The target is a GOLD domain-containing protein from unclassified Bacteroidota.

Target sequence: MKLLLSLTLALLINVAYAQTDTILDCAIEANKKGMVYLKSFQTKLVPVNGDESGKTWSVVLNKGVKYRFYLCENNEDKPKHVVLTLFDKTHPESEPYGSTQKKGHFYFECNKAGTYEVSIRYKKGAANNATSAVGVLLFVKRKK

Starting antibody Fv, numbered sequentially along each chain: VH: QVQLQQSGPELVRPGASVKMSCKASGYTFTDFEMHWVKQRPGQALEWIGMILPADGSITLNQKFRGKATLNVDKSSNTAYMQLSSLTSEDSAVYYCARLLPDENYWGQGTTLTVSS VL: DIQMTQSPASLSASVGETVTITCRASENVGNGVTWYQQKQGKSPQLLVYNANNLAEGVPSRFSGSGSGTQFSLKINSLQPEDFGGYFCQHYYGDPWTFGGGTKLEVK

A model of the two together, with the target as the first chain:
Amino acid sequence: MKLLLSLTLALLINVAYAQTDTILDCAIEANKKGMVYLKSFQTKLVPVNGDESGKTWSVVLNKGVKYRFYLCENNEDKPKHVVLTLFDKTHPESEPYGSTQKKGHFYFECNKAGTYEVSIRYKKGAANNATSAVGVLLFVKRKK
Amino acid sequence: QVQLQQSGPELVRPGASVKMSCKASGYTFTDFEMHWVKQRPGQALEWIGMILPADGSITLNQKFRGKATLNVDKSSNTAYMQLSSLTSEDSAVYYCARLLPDENYWGQGTTLTVSS
Amino acid sequence: DIQMTQSPASLSASVGETVTITCRASENVGNGVTWYQQKQGKSPQLLVYNANNLAEGVPSRFSGSGSGTQFSLKINSLQPEDFGGYFCQHYYGDPWTFGGGTKLEVK
């Protein structure tokens, strides 16, 4: 009874801790020295019709600002099943401006002020289990 | 240096419309979004919305849909806000501002008084 | 909309005292909180961004703290020029919302 209760309580605490700390832990890693936090994109993904699960947001980016997009999955900074992509809303057929496909972050030096789209979706073939993701948008602090 | 020069005070009657301006200088006007903020006397600030001069895209606070209309004139580096169907609740100081979390530039404010 | 609940609404203090103003967000806003000072008849002035980063040119007697839903602005050793209005703002999502403000008055 006591041992089983302790293991169950530790598991419940770890799950709750991970869920409540997702944005905080990811924000800490993303918000390293020299970065200015701007906003976050939170979503839960469920395996419904494969790659159809995901969410998209519109963001306005200003010219001359170097942005960083950072992605955490289940409070980890090396996302295994999800990818964050930045792309042109008006030219969705074009190559993305950046993607976390290879690693959990990328930079985008904005040379054209405008409205862009951010998506968080399952990687191809990775929609096997439900997961949660937090994308974090920051910019590199500009020099004086 | 970056400056945002707003138009002068307005005294208007209920039901009228007013258009106020915000002239930007010291930076490339089309590079940054422009925000508008309302402040009634003794009350909290309220975010009205923003416009990006480069593409004309607008995000409005739902509270101001049908009340505020945002525009820009890129040739004169000027942002405009029109307020319609004015009531006494619209009496306030209105600011334009270029806002990033680490760097703010505010206009001096335009005082609007709606009086019968 | 995310609400920012600021307290106290007014505060009396003497020069040289230390004061703390608090702000509570109705939802987790990470560290996406800004603090402003506003003198009567003037536009807002940025003090702190990202909850705890001091803006350029702001005296070191100001400091911000907090994350998630609880935030504080601390002013050490008040100076005569520190009396005026203070308010928080979140920029985590749309719409941006502001705290109700704190009026800091000389005792």
């Amino acid at each position: 009874m006591k041992l089983l209760l302790s293991l169950t309580l530790a598991l419940l605490i770890n799950v709750a801790y991970a869920q409540t700390d997702t944005i905080l832990d990811c924000a800490i890693e993303a918000n390293k020295k020299g970065m200015v936090y701007l906003k976050s994109f939170q979503t839960k993904l469920v395996p419904v019709n494969g790659d159809e699960s995901g969410k998209t947001w519109s963001v306005v980016l200003n010219k001359g600002v170097k942005y960083r997009f950072y992605l955490c999955e289940n409070n980890e900074d090396k996302p295994k099943h999800v990818v964050l992509t930045l792309f042109d809303k008006t030219h969705p057929e074009s190559e993305p401006y950046g993607s976390t496909q290879k690693k959990g972050h990328f930079y985008f030096e904005c040379n054209k002020a405008g409205t862009y789209e951010v998506s968080i979706r399952y990687k191809k073939g990775a929609a096997n289990n439900a997961t949660s993701a937090v994308g974090v948008l920051l910019f590199v602090k500009r020099k004086k | 240096q970056v400056q945002l020069q707003q138009s002068g005070p307005e005294l208007v009657r209920p039901g009228a419309s007013v258009k106020m301006s915000c002239k930007a200088s010291g930076y490339t006007f089309t590079d940054f979004e422009m925000h508008w903020v309302k402040q009634r006397p003794g009350q909290a600030l309220e975010w009205i919305g923003m416009i990006l001069p480069a593409d004309g895209s607008i995000t409005l606070n739902q509270k101001f849909r049908g009340k505020a209309t945002l525009n820009v004139d890129k040739s004169s580096n000027t942002a405009y806000m029109q307020l319609s169907s004015l009531t006494s609740e619209d009496s306030a100081v209105y600011y334009c501002a270029r806002l990033l979390p680490d760097e703010n530039y505010w206009g001096q404010g335009t005082t609007l008084t709606v009086s019968s | 909309d995310i609400q920012m609940t600021q307290s106290p609404a007014s505060l009396s203090a003497s020069v040289g005292e230390t004061v703390t103003i608090t702000c509570r967000a109705s939802e987790n806003v990470g560290n996406g909180v800004t603090w402003y000072q506003q003198k009567q008849g003037k536009s807002p002035q940025l003090l702190v961004y990202n909850a705890n980063n001091l803006a350029e040119g702001v005296p070191s007697r100001f400091s911000g703290s907090g994350s998630g839903t609880q935030f504080s602005l601390k002013i050490n050793s008040l100076q005569p020029e520190d009396f005026g209005g203070y308010f928080c703002q979140h920029y985590y999502g749309d719409p941006w919302t502001f705290g109700g403000g704190t009026k800091l008055e000389v005792k």

All structures and outcomes here are computed predictions, not measurements.

## Round 1

Q: In VH CDR-H1, F32 rests against target N62, while E33 hydrogen-bonds to it and touches target V60. Do F to S at position 32 and E to L at position 33 improve predicted recognition?

A: No, predicted recognition worsens greatly, and the pair is dropped. No reliable binding pose emerges. Serine gives up the ring and leucine cannot form side-chain hydrogen bonds, so either could be responsible.

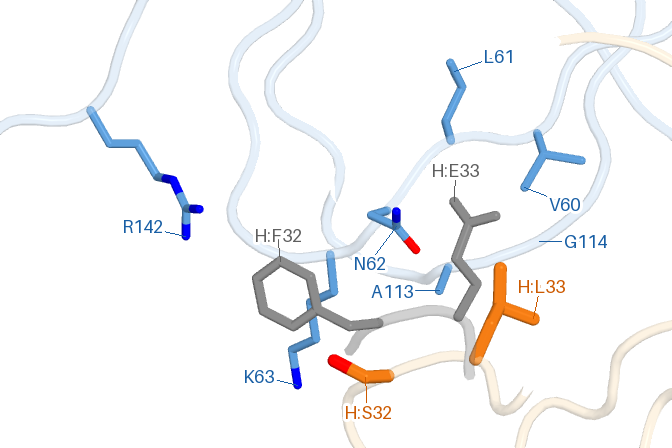
VH F32S and E33L near target V60, N62 and K63, with old side chains gray, new ones orange and target residues blue. Dashes in these pictures mark polar contacts in a single prediction; the discussion ignores those that don't recur across predictions.

## Round 2

Q: VH D102 in CDR-H3 touches target V36 and F139 and forms a salt bridge with target R142. VL framework Y49 touches target V36 and hydrogen-bonds to target K141. With D to L at VH position 102 and Y to S at VL position 49, should we expect improvement?

A: No, expect a steep decline, so neither stays. The complex cannot be placed with confidence. Losing both an acid and a ring may leave this greasy, positively edged patch poorly matched.

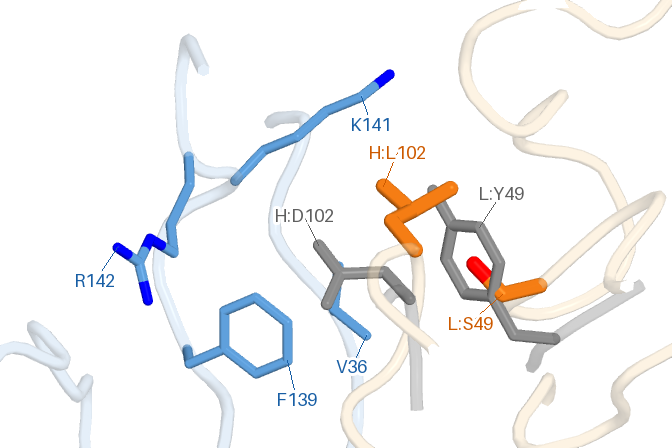
VH D102L and VL Y49S with target V36, F139, K141 and R142.

## Round 3

Q: VH T30 in CDR-H1 only grazes target A113. Would T to K at position 30 hurt how the binder sticks?

A: Yes, it is predicted to hurt, and threonine stays. Lysine also just brushes target A113, but VH E33 loses a hydrogen bond to target N62. The swap may unsettle the loop indirectly.

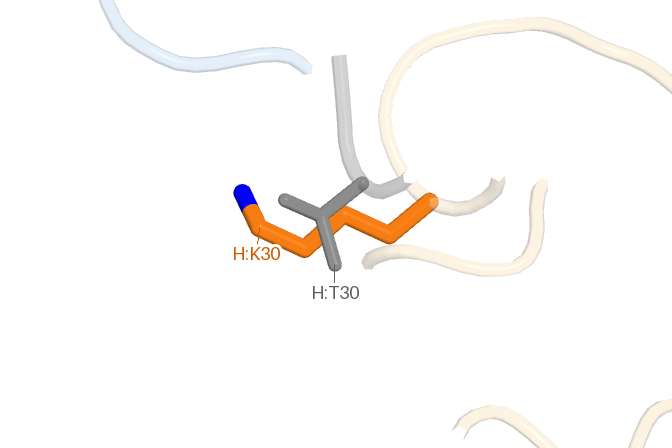
VH T30K, with no target residue close enough to draw.

## Round 4

Q: VL N28 in CDR-L1 has no lasting target contact. VL N50 in CDR-L2 touches target V36 and Y37 and hydrogen-bonds to the latter's backbone. Is complex formation favoured or disfavoured by N to A at position 28 with N to Y at position 50?

A: Strongly disfavoured in the prediction, and both are discarded. The pose becomes uncertain. Tyrosine may be too bulky where asparagine reaches the target backbone, though neither swap is tried alone.

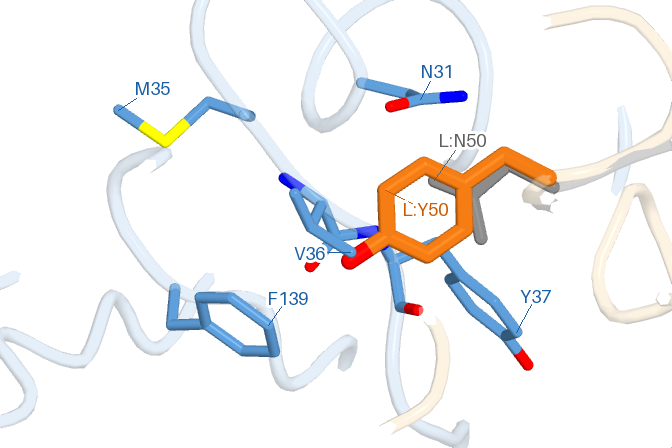
VL N50Y, laid onto the earlier design's pose, near target V36 and Y37.

## Round 5

Q: VH F32 lies against target N62, and VL G32 in CDR-L1 skims target Y37. How do F to N at VH position 32 and G to R at VL position 32 affect affinity?

A: Predicted affinity falls sharply, so the running best stands. There is no dependable pose. Arginine may not fit in glycine's space, or the lost ring may matter, as it might in round 1.

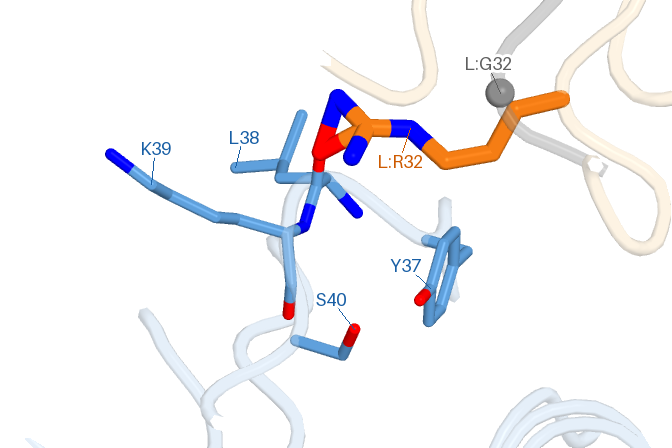
VL G32R with target Y37, L38, K39 and S40.

## Round 6

Q: VL E56 in CDR-L2 lies against target K144 and forms a salt bridge with it. Does E to Q at position 56 improve recognition?

A: No, predicted recognition is essentially unaffected, and glutamate stays. Glutamine keeps the contact without the charge pairing. A salt bridge to the target's last residue is probably exposed and worth little.

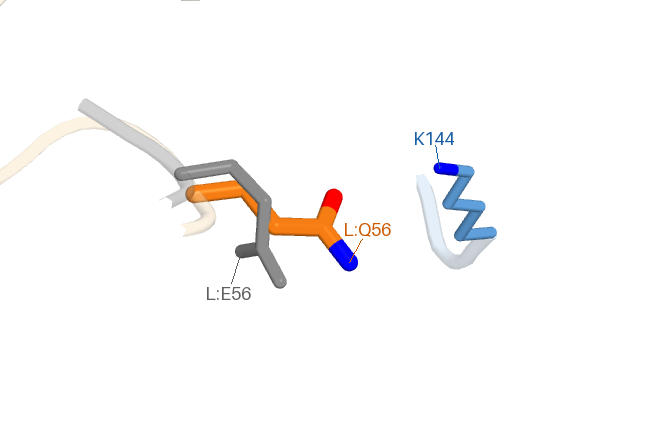
VL E56Q beside target K144.

## Round 7

Q: VH D102 meets target V36 and F139 and pairs with target R142. If we introduce D to T at position 102 alone, should we expect improvement?

A: No, expect a large decline, so aspartate stays. Threonine keeps only target V36, and VH L100 also loses target F139. Aspartate likely both answers the target's positive charge and seats CDR-H3, which fits round 2 as well.

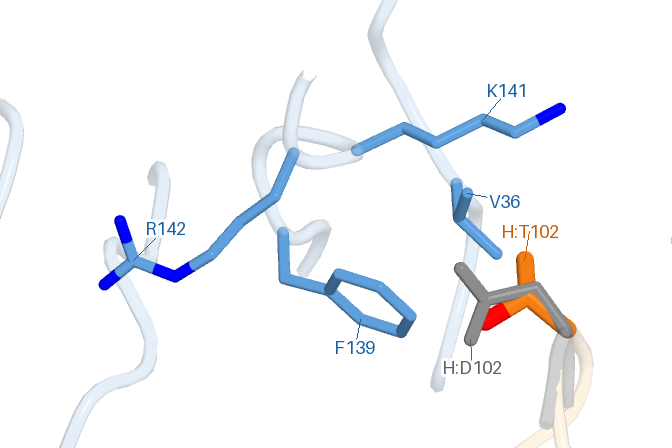
VH D102T with target V36, F139, K141 and R142.

## Round 8

Q: VH E33 touches target V60 and hydrogen-bonds to target N62. VH D55 in CDR-H2 hydrogen-bonds to the backbone of target T115. Would E to D at position 33 with D to F at position 55 hurt binding?

A: Yes, they are predicted to hurt badly and are dropped. No trustworthy pose remains. The shorter acid may fall short of target N62, and phenylalanine's ring cannot replace a hydrogen bond.

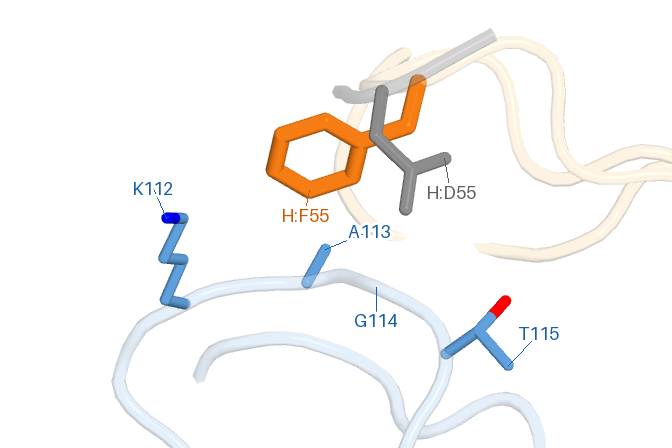
VH D55F near target A113, G114 and T115.

## Round 9

Q: VH E33 hydrogen-bonds to target N62, and VH S57 in CDR-H2 to target T115. Is complex formation favoured or disfavoured by E to Q at position 33 with S to R at position 57?

A: Disfavoured in the prediction, so the running best holds. Glutamine touches target V60 but loses the hydrogen bonds, while arginine only brushes target S58, V60 and T115. Farther away, VL E56 loses target K144 and VL Y91 loses target L38, suggesting that the whole binder shifts.

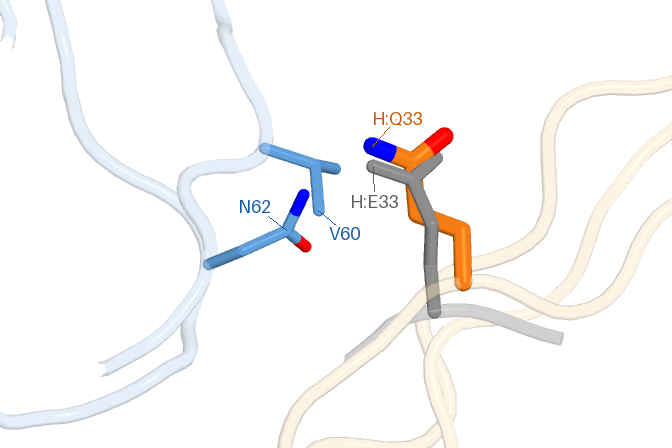
VH E33Q with target V60 and N62.

## Round 10

Q: VH D55 hydrogen-bonds to the backbone of target T115. How does D to E at position 55 affect affinity?

A: Predicted affinity increases, making this the new running best. Glutamate keeps the backbone bond, adds one to the side chain of target T115, and nestles against target G114 and T115. Its extra reach apparently outweighs VH A54 losing contact with target A113.

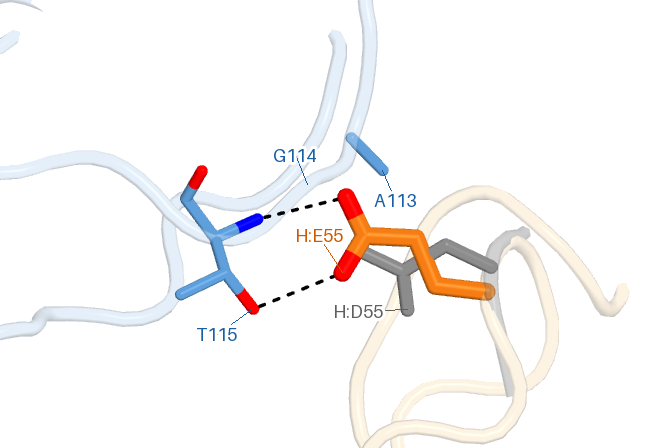
VH D55E with target A113, G114 and T115.

## Round 11

Q: VL N28 has no steady partner, while VL Y49 touches target V36 and hydrogen-bonds to target K141. Do N to D at position 28 and Y to R at position 49 improve recognition?

A: No, predicted recognition is far worse, and neither is kept. Aspartate reaches target L24, but arginine finds no lasting contact. VH P101 loses target L38, VH D102 loses target V36, and the bond to the target Y37 backbone passes from VL N50 to VL N31. Losing the tyrosine, as in round 2, is a plausible but unisolated cause.

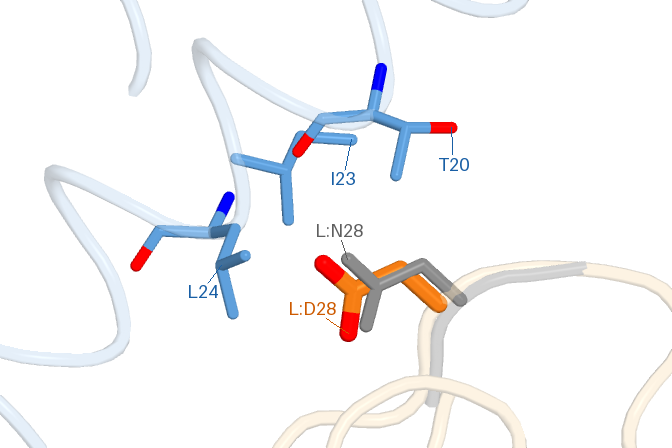
VL N28D near target T20, I23 and L24, with the old binder laid onto the new pose.

## Round 12

Q: VH D31 in CDR-H1 touches target K63, and their backbones hydrogen-bond. VH P101 in CDR-H3 sits against target V36, L38 and F139. With D to W at position 31 and P to W at position 101, should we expect improvement?

A: No, expect a severe decline, so both are discarded. The prediction settles on no convincing pose. Tryptophan may overfill either site, and replacing proline may also reshape CDR-H3.

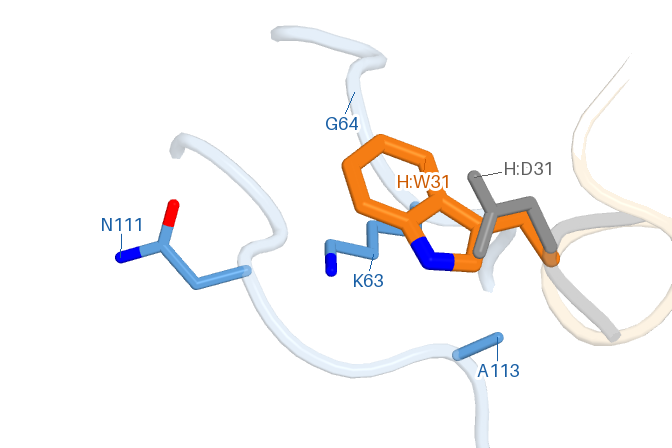
VH D31W, laid onto the earlier design's pose, near target K63, G64, N111 and A113.

## Round 13

Q: VL N31 in CDR-L1 touches target Y37. VL Y92 in CDR-L3 contacts target Y37 and S40 and hydrogen-bonds to target Q42. Would N to P at position 31 with Y to N at position 92 hurt binding?

A: No, they are predicted to help, and both join the running best. Proline meets target A27 as well as Y37. Asparagine gives up target Q42 but hydrogen-bonds to target Y37 and the backbone of target S40. Better nonpolar fit, better hydrogen bonding or both could explain the gain.

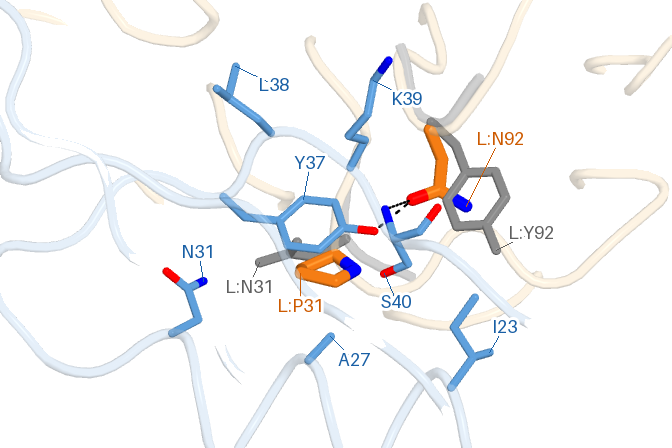
VL N31P and Y92N with target A27, Y37 and S40.

## Round 14

Q: VH L100 in CDR-H3 leans on target F139. Is complex formation favoured or disfavoured by L to F at position 100?

A: Neither, as predicted formation is about the same, and leucine stays. Phenylalanine keeps target F139 and also reaches target N62, V65 and R142. The contacts do not explain why this brings no gain.

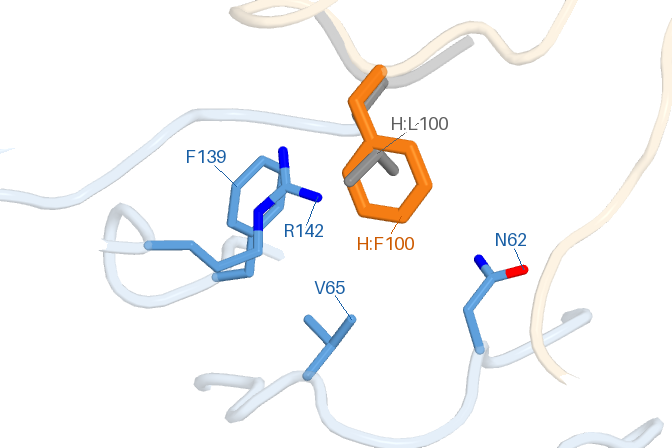
VH L100F with target N62, V65, F139 and R142.

## What the predictions favour

The best design overall carries VH D55E with VL N31P and Y92N. It is predicted to be far better than the start, with a confidently modelled interface.

Final sequence: VH: QVQLQQSGPELVRPGASVKMSCKASGYTFTDFEMHWVKQRPGQALEWIGMILPAEGSITLNQKFRGKATLNVDKSSNTAYMQLSSLTSEDSAVYYCARLLPDENYWGQGTTLTVSS VL: DIQMTQSPASLSASVGETVTITCRASENVGPGVTWYQQKQGKSPQLLVYNANNLAEGVPSRFSGSGSGTQFSLKINSLQPEDFGGYFCQHYNGDPWTFGGGTKLEVK

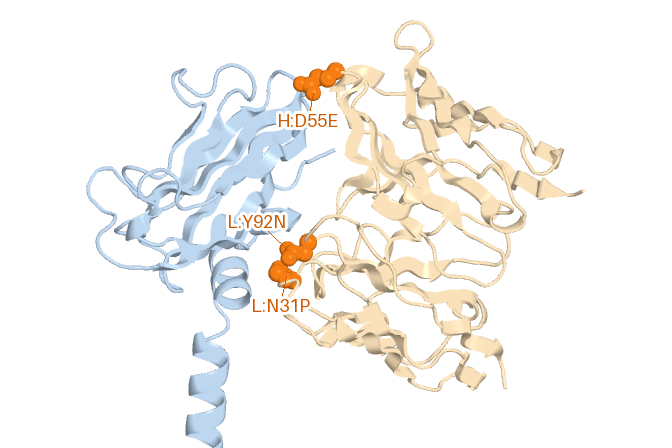
The final complex, with the target pale blue, the binder pale orange and side chains that differ from the start as orange spheres.

The predictions favour covering target V36, L38 and F139 with compact nonpolar side chains, VH P101 and L100, though position 100 also accepts phenylalanine. Beside them, target K141 and R142 suit acids: in the final model, VH D102 pairs with the lysine and VH E103 with the arginine. VL Y49 supplies both a ring for target V36 and a hydrogen bond to target K141.

Elsewhere, they favour polar groups of the right length: VH E33 for target N62, VH E55 and S57 for target T115, and asparagines at VL 50 and 92 for target Y37 and S40. VL P31 and Y91 give target Y37 nonpolar neighbours. The charge pairing with target K144 appears dispensable.

The clearest things to avoid are losing the acid at VH 102 and placing lysine at VH 30. Evidence from paired swaps is less certain, but it argues against replacing VH F32, VH E33 or VL Y49, and against bulky residues at VH 31, 55, 57 and 101 or VL 32 and 50.